Scientist: The target is a TubC N-terminal docking domain-containing protein from Pelotomaculum: MNSPSELIRQLNYYGVHVLKGDSGIRVKLPKPLPPEAIQLLRELKRLSKAESWDEEKIIQIYVDMLARQNKRYPKGALEFTYQSRPDLLAALQKAEANYTAAYHQQDMSGCRQAISKVEAVLIKMIEAFELEHEDIWQEGRD

The starting design is an 87-residue minibinder: NMKLPLEEMVEKTLEIIKEKAEELIKKGIIEGPSDLINLGMEAVNKVIEENAAELPDEEKDKLWSEILKEALKEYQKIIKELEEKKQ

Where do they meet?

Colleague: On a mostly helical surface of the target, which mixes nonpolar residues such as L66, L92 and several tyrosines with polar ones such as N70, E96 and H104. The binder mainly uses its second and third helices and the loop before helix 2. Structures and binding changes alike are computed, not measured, and come from a model's assessment of each variant's interface. Each step edits the parent, the best binder so far.

Scientist: What does I to Q at position 30 do?

Colleague: It is predicted to be neutral. In the binder's loop, I30 rests against target Q93, whereas glutamine only grazes it. Binder I29 picks up target L89, and small gains appear at target H104, which may offset the loss. The parent stays.

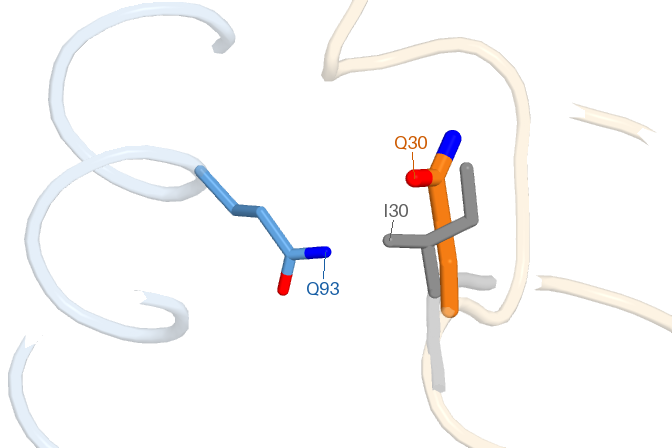
I to Q at position 30 beside target Q93, with the old side chain gray, the new one orange and target residues blue. Here and below, any dashes link polar atoms that lie close in one sampled model; the text counts only contacts that most of the models share.

Scientist: And K to R at position 80, in helix 3?

Colleague: Predicted binding hardly moves. The lysine just brushes target H104, and arginine does the same to H104 and Y103. Trading one positive side chain for another at the fringe seems to matter little, and the edit is dropped.

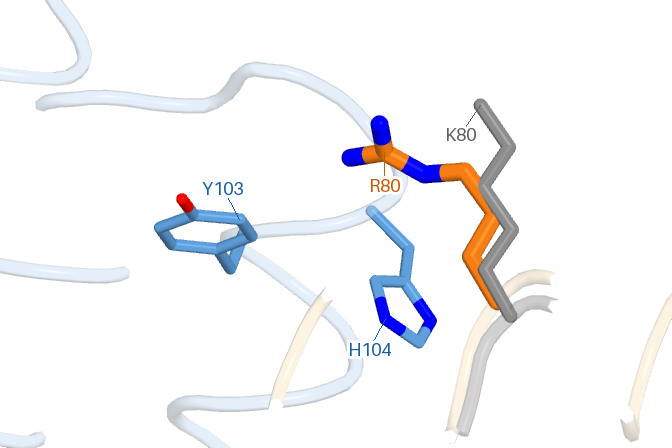
K to R at position 80, near target Y103 and H104.

Scientist: Suppose we combine I to F at position 29 with N to R at position 38.

Colleague: The pair comes out neutral in the prediction. In the loop, F29 firms up a faint contact with target Y82 and makes a backbone hydrogen bond to target Q93. In helix 2, R38 replaces asparagine's side-chain hydrogen bond to target E96 with a salt bridge and also bonds to Y82. Binder L39 loses Y82, though. The new contacts bring no net gain, so neither edit stays.

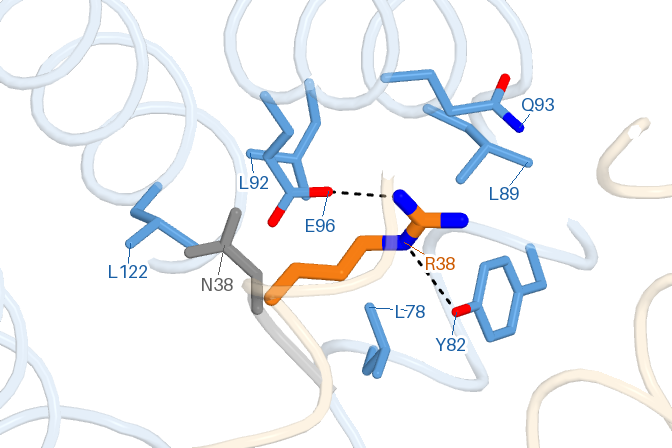
N to R at position 38, with target Y82, L92, E96 and their neighbors.

Scientist: What about K to R at position 69?

Colleague: No real change is predicted. This helix 3 residue keeps its contact with target I59 and trades a salt bridge to target E56 for a hydrogen bond to target Q60. Either polar partner seems to serve, and the parent keeps lysine.

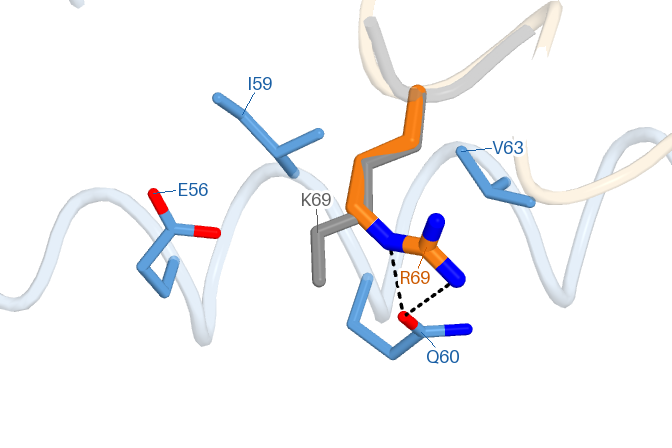
K to R at position 69, among target E56, I59, Q60 and V63.

Scientist: Next is M to L at position 41, with E to Y at position 83.

Colleague: Predicted binding is weaker, so both are dropped. From helix 2, M41 lies across target L66, N70 and Y73, while the shorter leucine here reaches only L66. Binder N38 also loses target L92 and its backbone bond to target E96. Position 83, in helix 3, has no lasting contact either way. Poorer packing along helix 2 is a plausible cause, but the edits aren't separated.

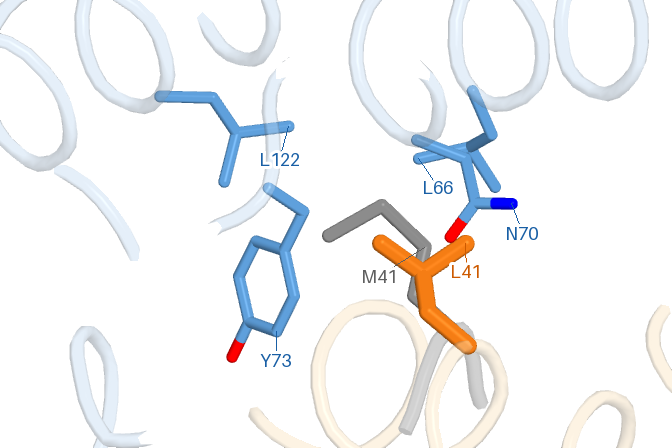
M to L at position 41, facing target L66, N70, Y73 and L122.

Scientist: How does W to P at position 64 fare?

Colleague: It is predicted to be strongly deleterious. The broad ring of W64 covers target L66, A67 and N70, and proline retains only a glancing touch on N70. Proline also lacks the backbone NH that a helix uses for hydrogen bonding, so it probably disturbs helix 3 as well as emptying the patch. Tryptophan stays.

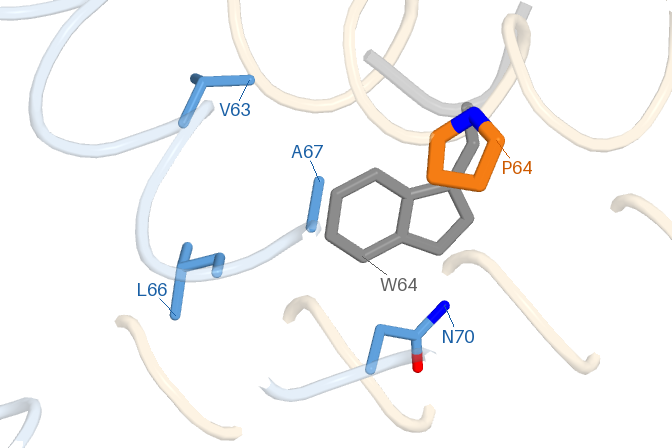
W to P at position 64, opposite target V63, L66, A67 and N70.

Scientist: And I to Y at position 29, alone?

Colleague: That is neutral in the prediction. Like phenylalanine, tyrosine settles against target Y82 and makes a backbone bond to target Q93, where isoleucine only skims them. An aromatic ring fits this loop position without evident benefit, so the parent is unchanged.

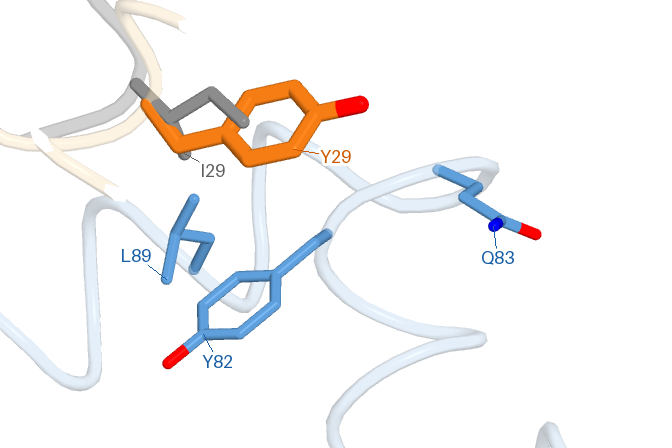
I to Y at position 29, near target Y82, Q83 and L89.

Scientist: What happens with N to V at position 38?

Colleague: Predicted binding is stronger, and this becomes the parent. Valine keeps the packing on target L92 and the backbone bond to target E96, but gives up the side-chain bond to E96. Binder I30, L39 and E42 each lose a contact too, so the gain isn't from touching more. A small nonpolar group may suit the surface by L92 better than asparagine or arginine, which are costly to strip of water.

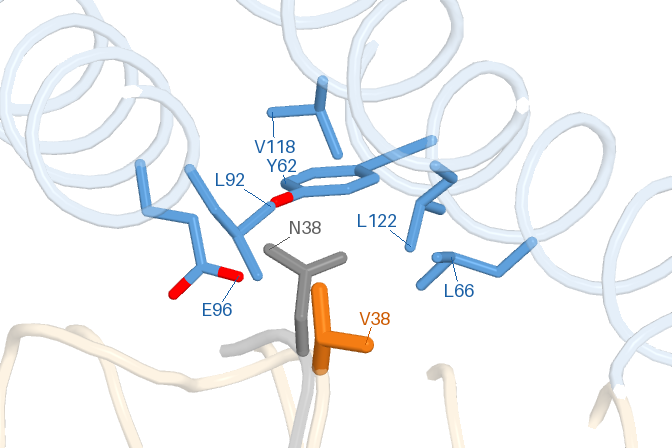
N to V at position 38, with target L66, L92, E96 and nearby residues.

Scientist: Now take L to I at position 39 and E to D at position 83.

Colleague: Together they leave predicted binding about level. In this parent, L39 of helix 2 leans on target L78, and isoleucine loosens that contact. Both acids at 83 only graze target H104. These conservative swaps seem tolerated, but aren't carried forward.

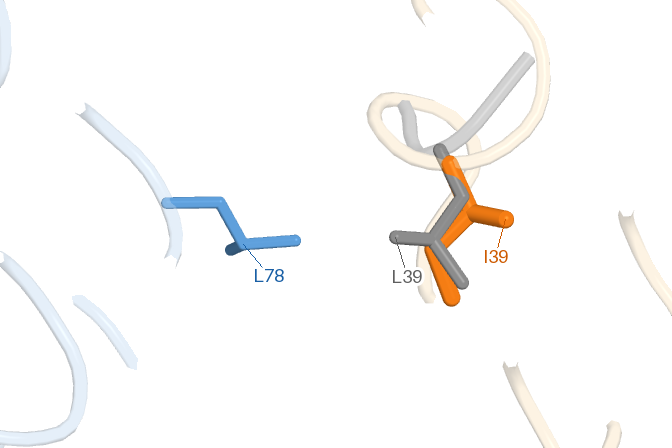
L to I at position 39, beside target L78.

Scientist: What about M to W at position 41, plus Q to P at position 76?

Colleague: Predicted binding is far weaker, and both are discarded. W41 keeps target L66 and Y73, adds Q69 and L122, and loses N70. In helix 3, Q76 hydrogen-bonds to target T100 and H104 and lies against Y103, all of which proline forfeits. A proline within a helix is the likelier culprit, though tryptophan can't be cleared.

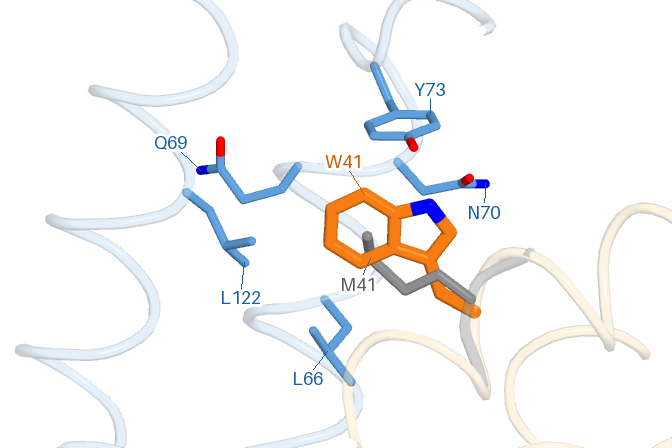
M to W at position 41, with target L66, Q69, N70, Y73 and L122.

Scientist: And M to I at position 41, by itself?

Colleague: The edit is predicted to be deleterious. Isoleucine holds target L66 and N70 but no longer reaches Y73. With nothing else edited, this suggests that methionine's long, flexible chain spans the patch better than a short, branched one. M41 remains.

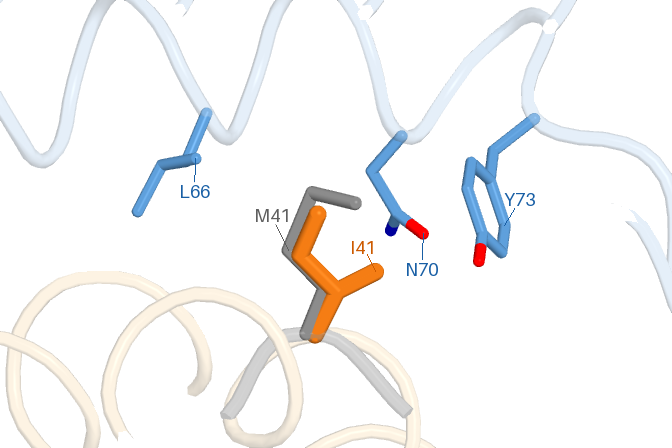
M to I at position 41, facing target L66, N70 and Y73.

Scientist: What comes of D to L at position 35 with I to P at position 37?

Colleague: The combination is predicted to be beneficial, and it becomes the parent. I37 contacts target Y62 and E96, whereas P37 nestles among target L66, L92, E96 and V118. It sits at the start of helix 2, where proline is usually comfortable. In the loop, L35 gives up aspartate's contact with target Q93 and only brushes E96. The backbone bonds from binder 36 and 37 to E96 disappear. Better nonpolar packing may outweigh them, as might removing an acid near E96, but neither edit can claim the gain alone.

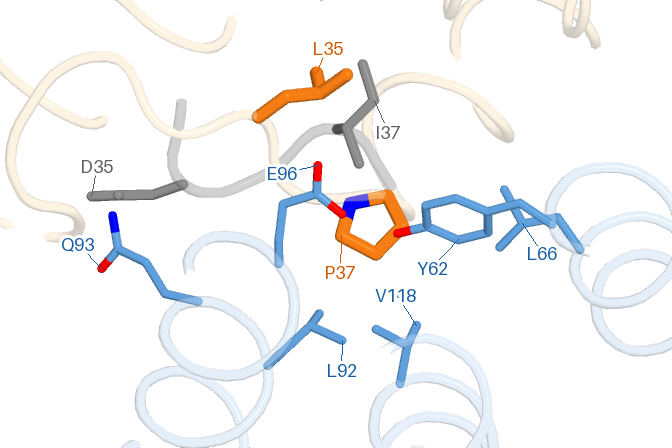
I to P at position 37 and D to L at position 35, with target L66, L92, Q93, E96 and V118.

Scientist: How about L to K at position 39?

Colleague: Predicted binding weakens, so leucine stays. In this parent L39 hardly meets target L78, and lysine actually lies closer against it, so the contacts don't explain the loss. Perhaps a charge is unwelcome beside that leucine, since nonpolar isoleucine was tolerated.

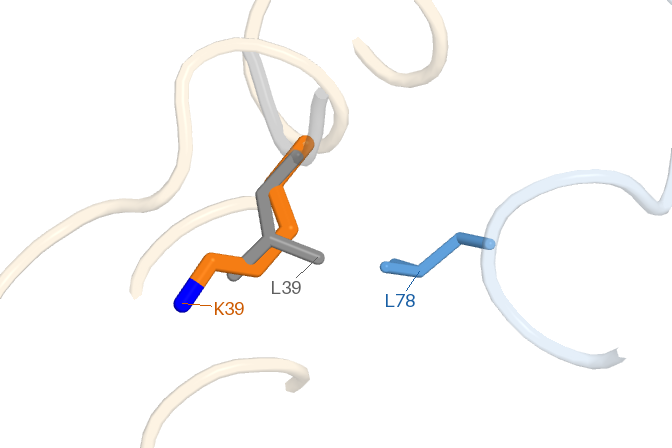
L to K at position 39, beside target L78.

Scientist: And L to K at position 24, in helix 1?

Colleague: This one is deleterious in the prediction and is dropped. L24 sits against the ring of target Y82, while lysine instead forms a salt bridge with target E79. Binder V38 also loses target L92, and binder Q76 its backbone bond to target H104. The ion pair apparently doesn't repay the lost packing.

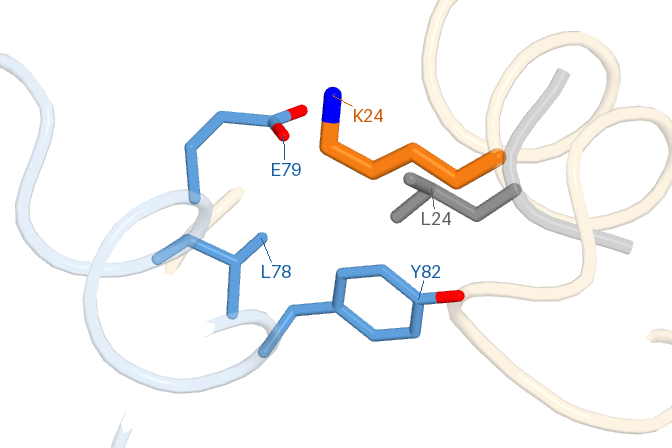
L to K at position 24, near target L78, E79 and Y82.

Scientist: Next, M to L at position 41 with Q to Y at position 76.

Colleague: The predicted effect is neutral. This time L41 contacts target N70 and Y73 but misses L66. Y76 loses glutamine's side-chain bonds to target T100 and H104, but bonds to target E96 and adds packing on Y99. Tyrosine may be compensating for leucine, or leucine may cost little when it reaches Y73. The parent stands.

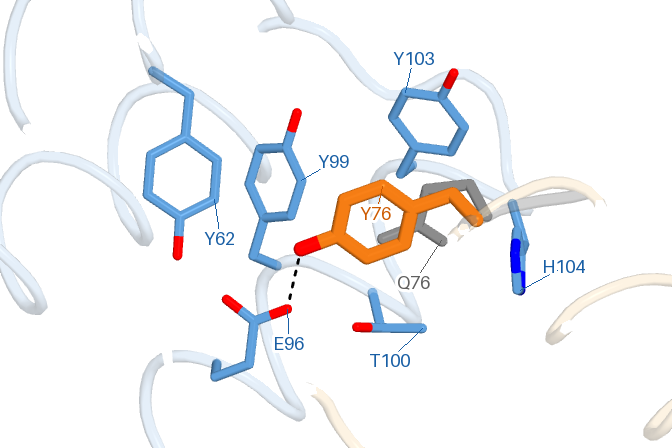
Q to Y at position 76, with target E96, Y99, T100, Y103 and H104.

Scientist: What of L to H at position 35 and E to M at position 83?

Colleague: Predicted binding is weaker, so neither is kept. H35 gains target L92 and Q93, but binder P37 loses L92 and binder L36 loses Q93. Position 83 still only skims target H104. Histidine may be displacing its neighbors, although the pairing leaves the cause uncertain.

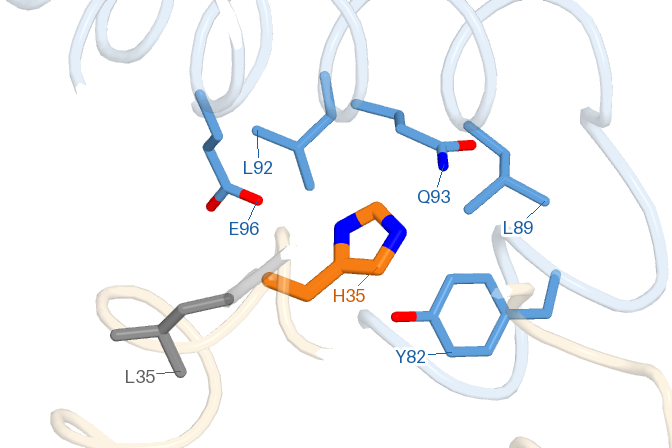
L to H at position 35, near target L89, L92, Q93 and E96.

Scientist: And E to K at position 31 with Q to M at position 76?

Colleague: They are predicted to be neutral together, and the parent stays. In the loop, K31 loses the backbone bond to target Q93. M76 gives up the hydrogen bonds to target T100 and H104 but lies against target Y99 and Y103, so packing may substitute for polar bonds. Binder L35 takes over the L92 and Q93 contacts that P37 and L36 lose, so a similar rearrangement need not always hurt.

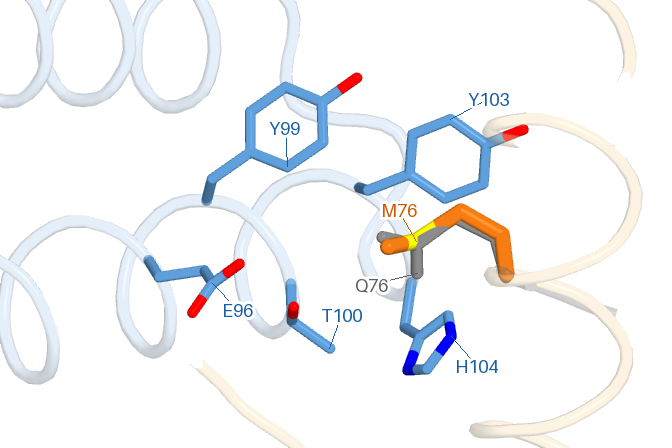
Q to M at position 76, with target Y99, T100, Y103 and H104.

Scientist: Which design is best overall?

Colleague: The one carrying N to V at position 38, D to L at position 35 and I to P at position 37. Its predicted binding is stronger than the start's, and its modelled interface is confident: NMKLPLEEMVEKTLEIIKEKAEELIKKGIIEGPSLLPVLGMEAVNKVIEENAAELPDEEKDKLWSEILKEALKEYQKIIKELEEKKQ

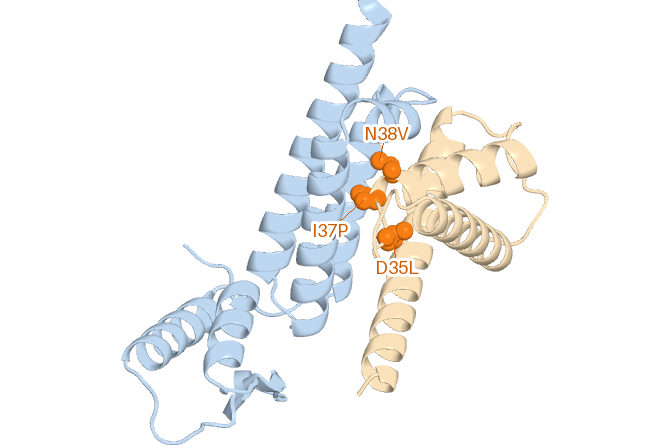
The final complex, with the target pale blue, the binder pale orange and side chains that differ from the start as orange spheres.

Scientist: So what does this target want from a binder?

Colleague: The predictions favor well-fitted nonpolar packing. At the start of helix 2, they prefer small valine at 38 against target L92, and proline at 37, paired with leucine at 35, against target L66, L92 and V118. They favor long, flexible methionine at 41 across target L66, N70 and Y73, a broad tryptophan at 64 over target L66, A67 and N70, and leucine at 24 on target Y82.

Position 76, facing target T100, Y103 and H104, seems to accept glutamine, tyrosine or methionine, though the latter two appear only in paired edits. Binder positions 29, 30, 69 and 80 tolerate the swaps tried.

The predictions argue against proline within helix 3, isoleucine at 41, and lysine at 24 or 39. Neither new salt bridge comes with stronger predicted binding, so they give no reason to trade a snug nonpolar contact for one.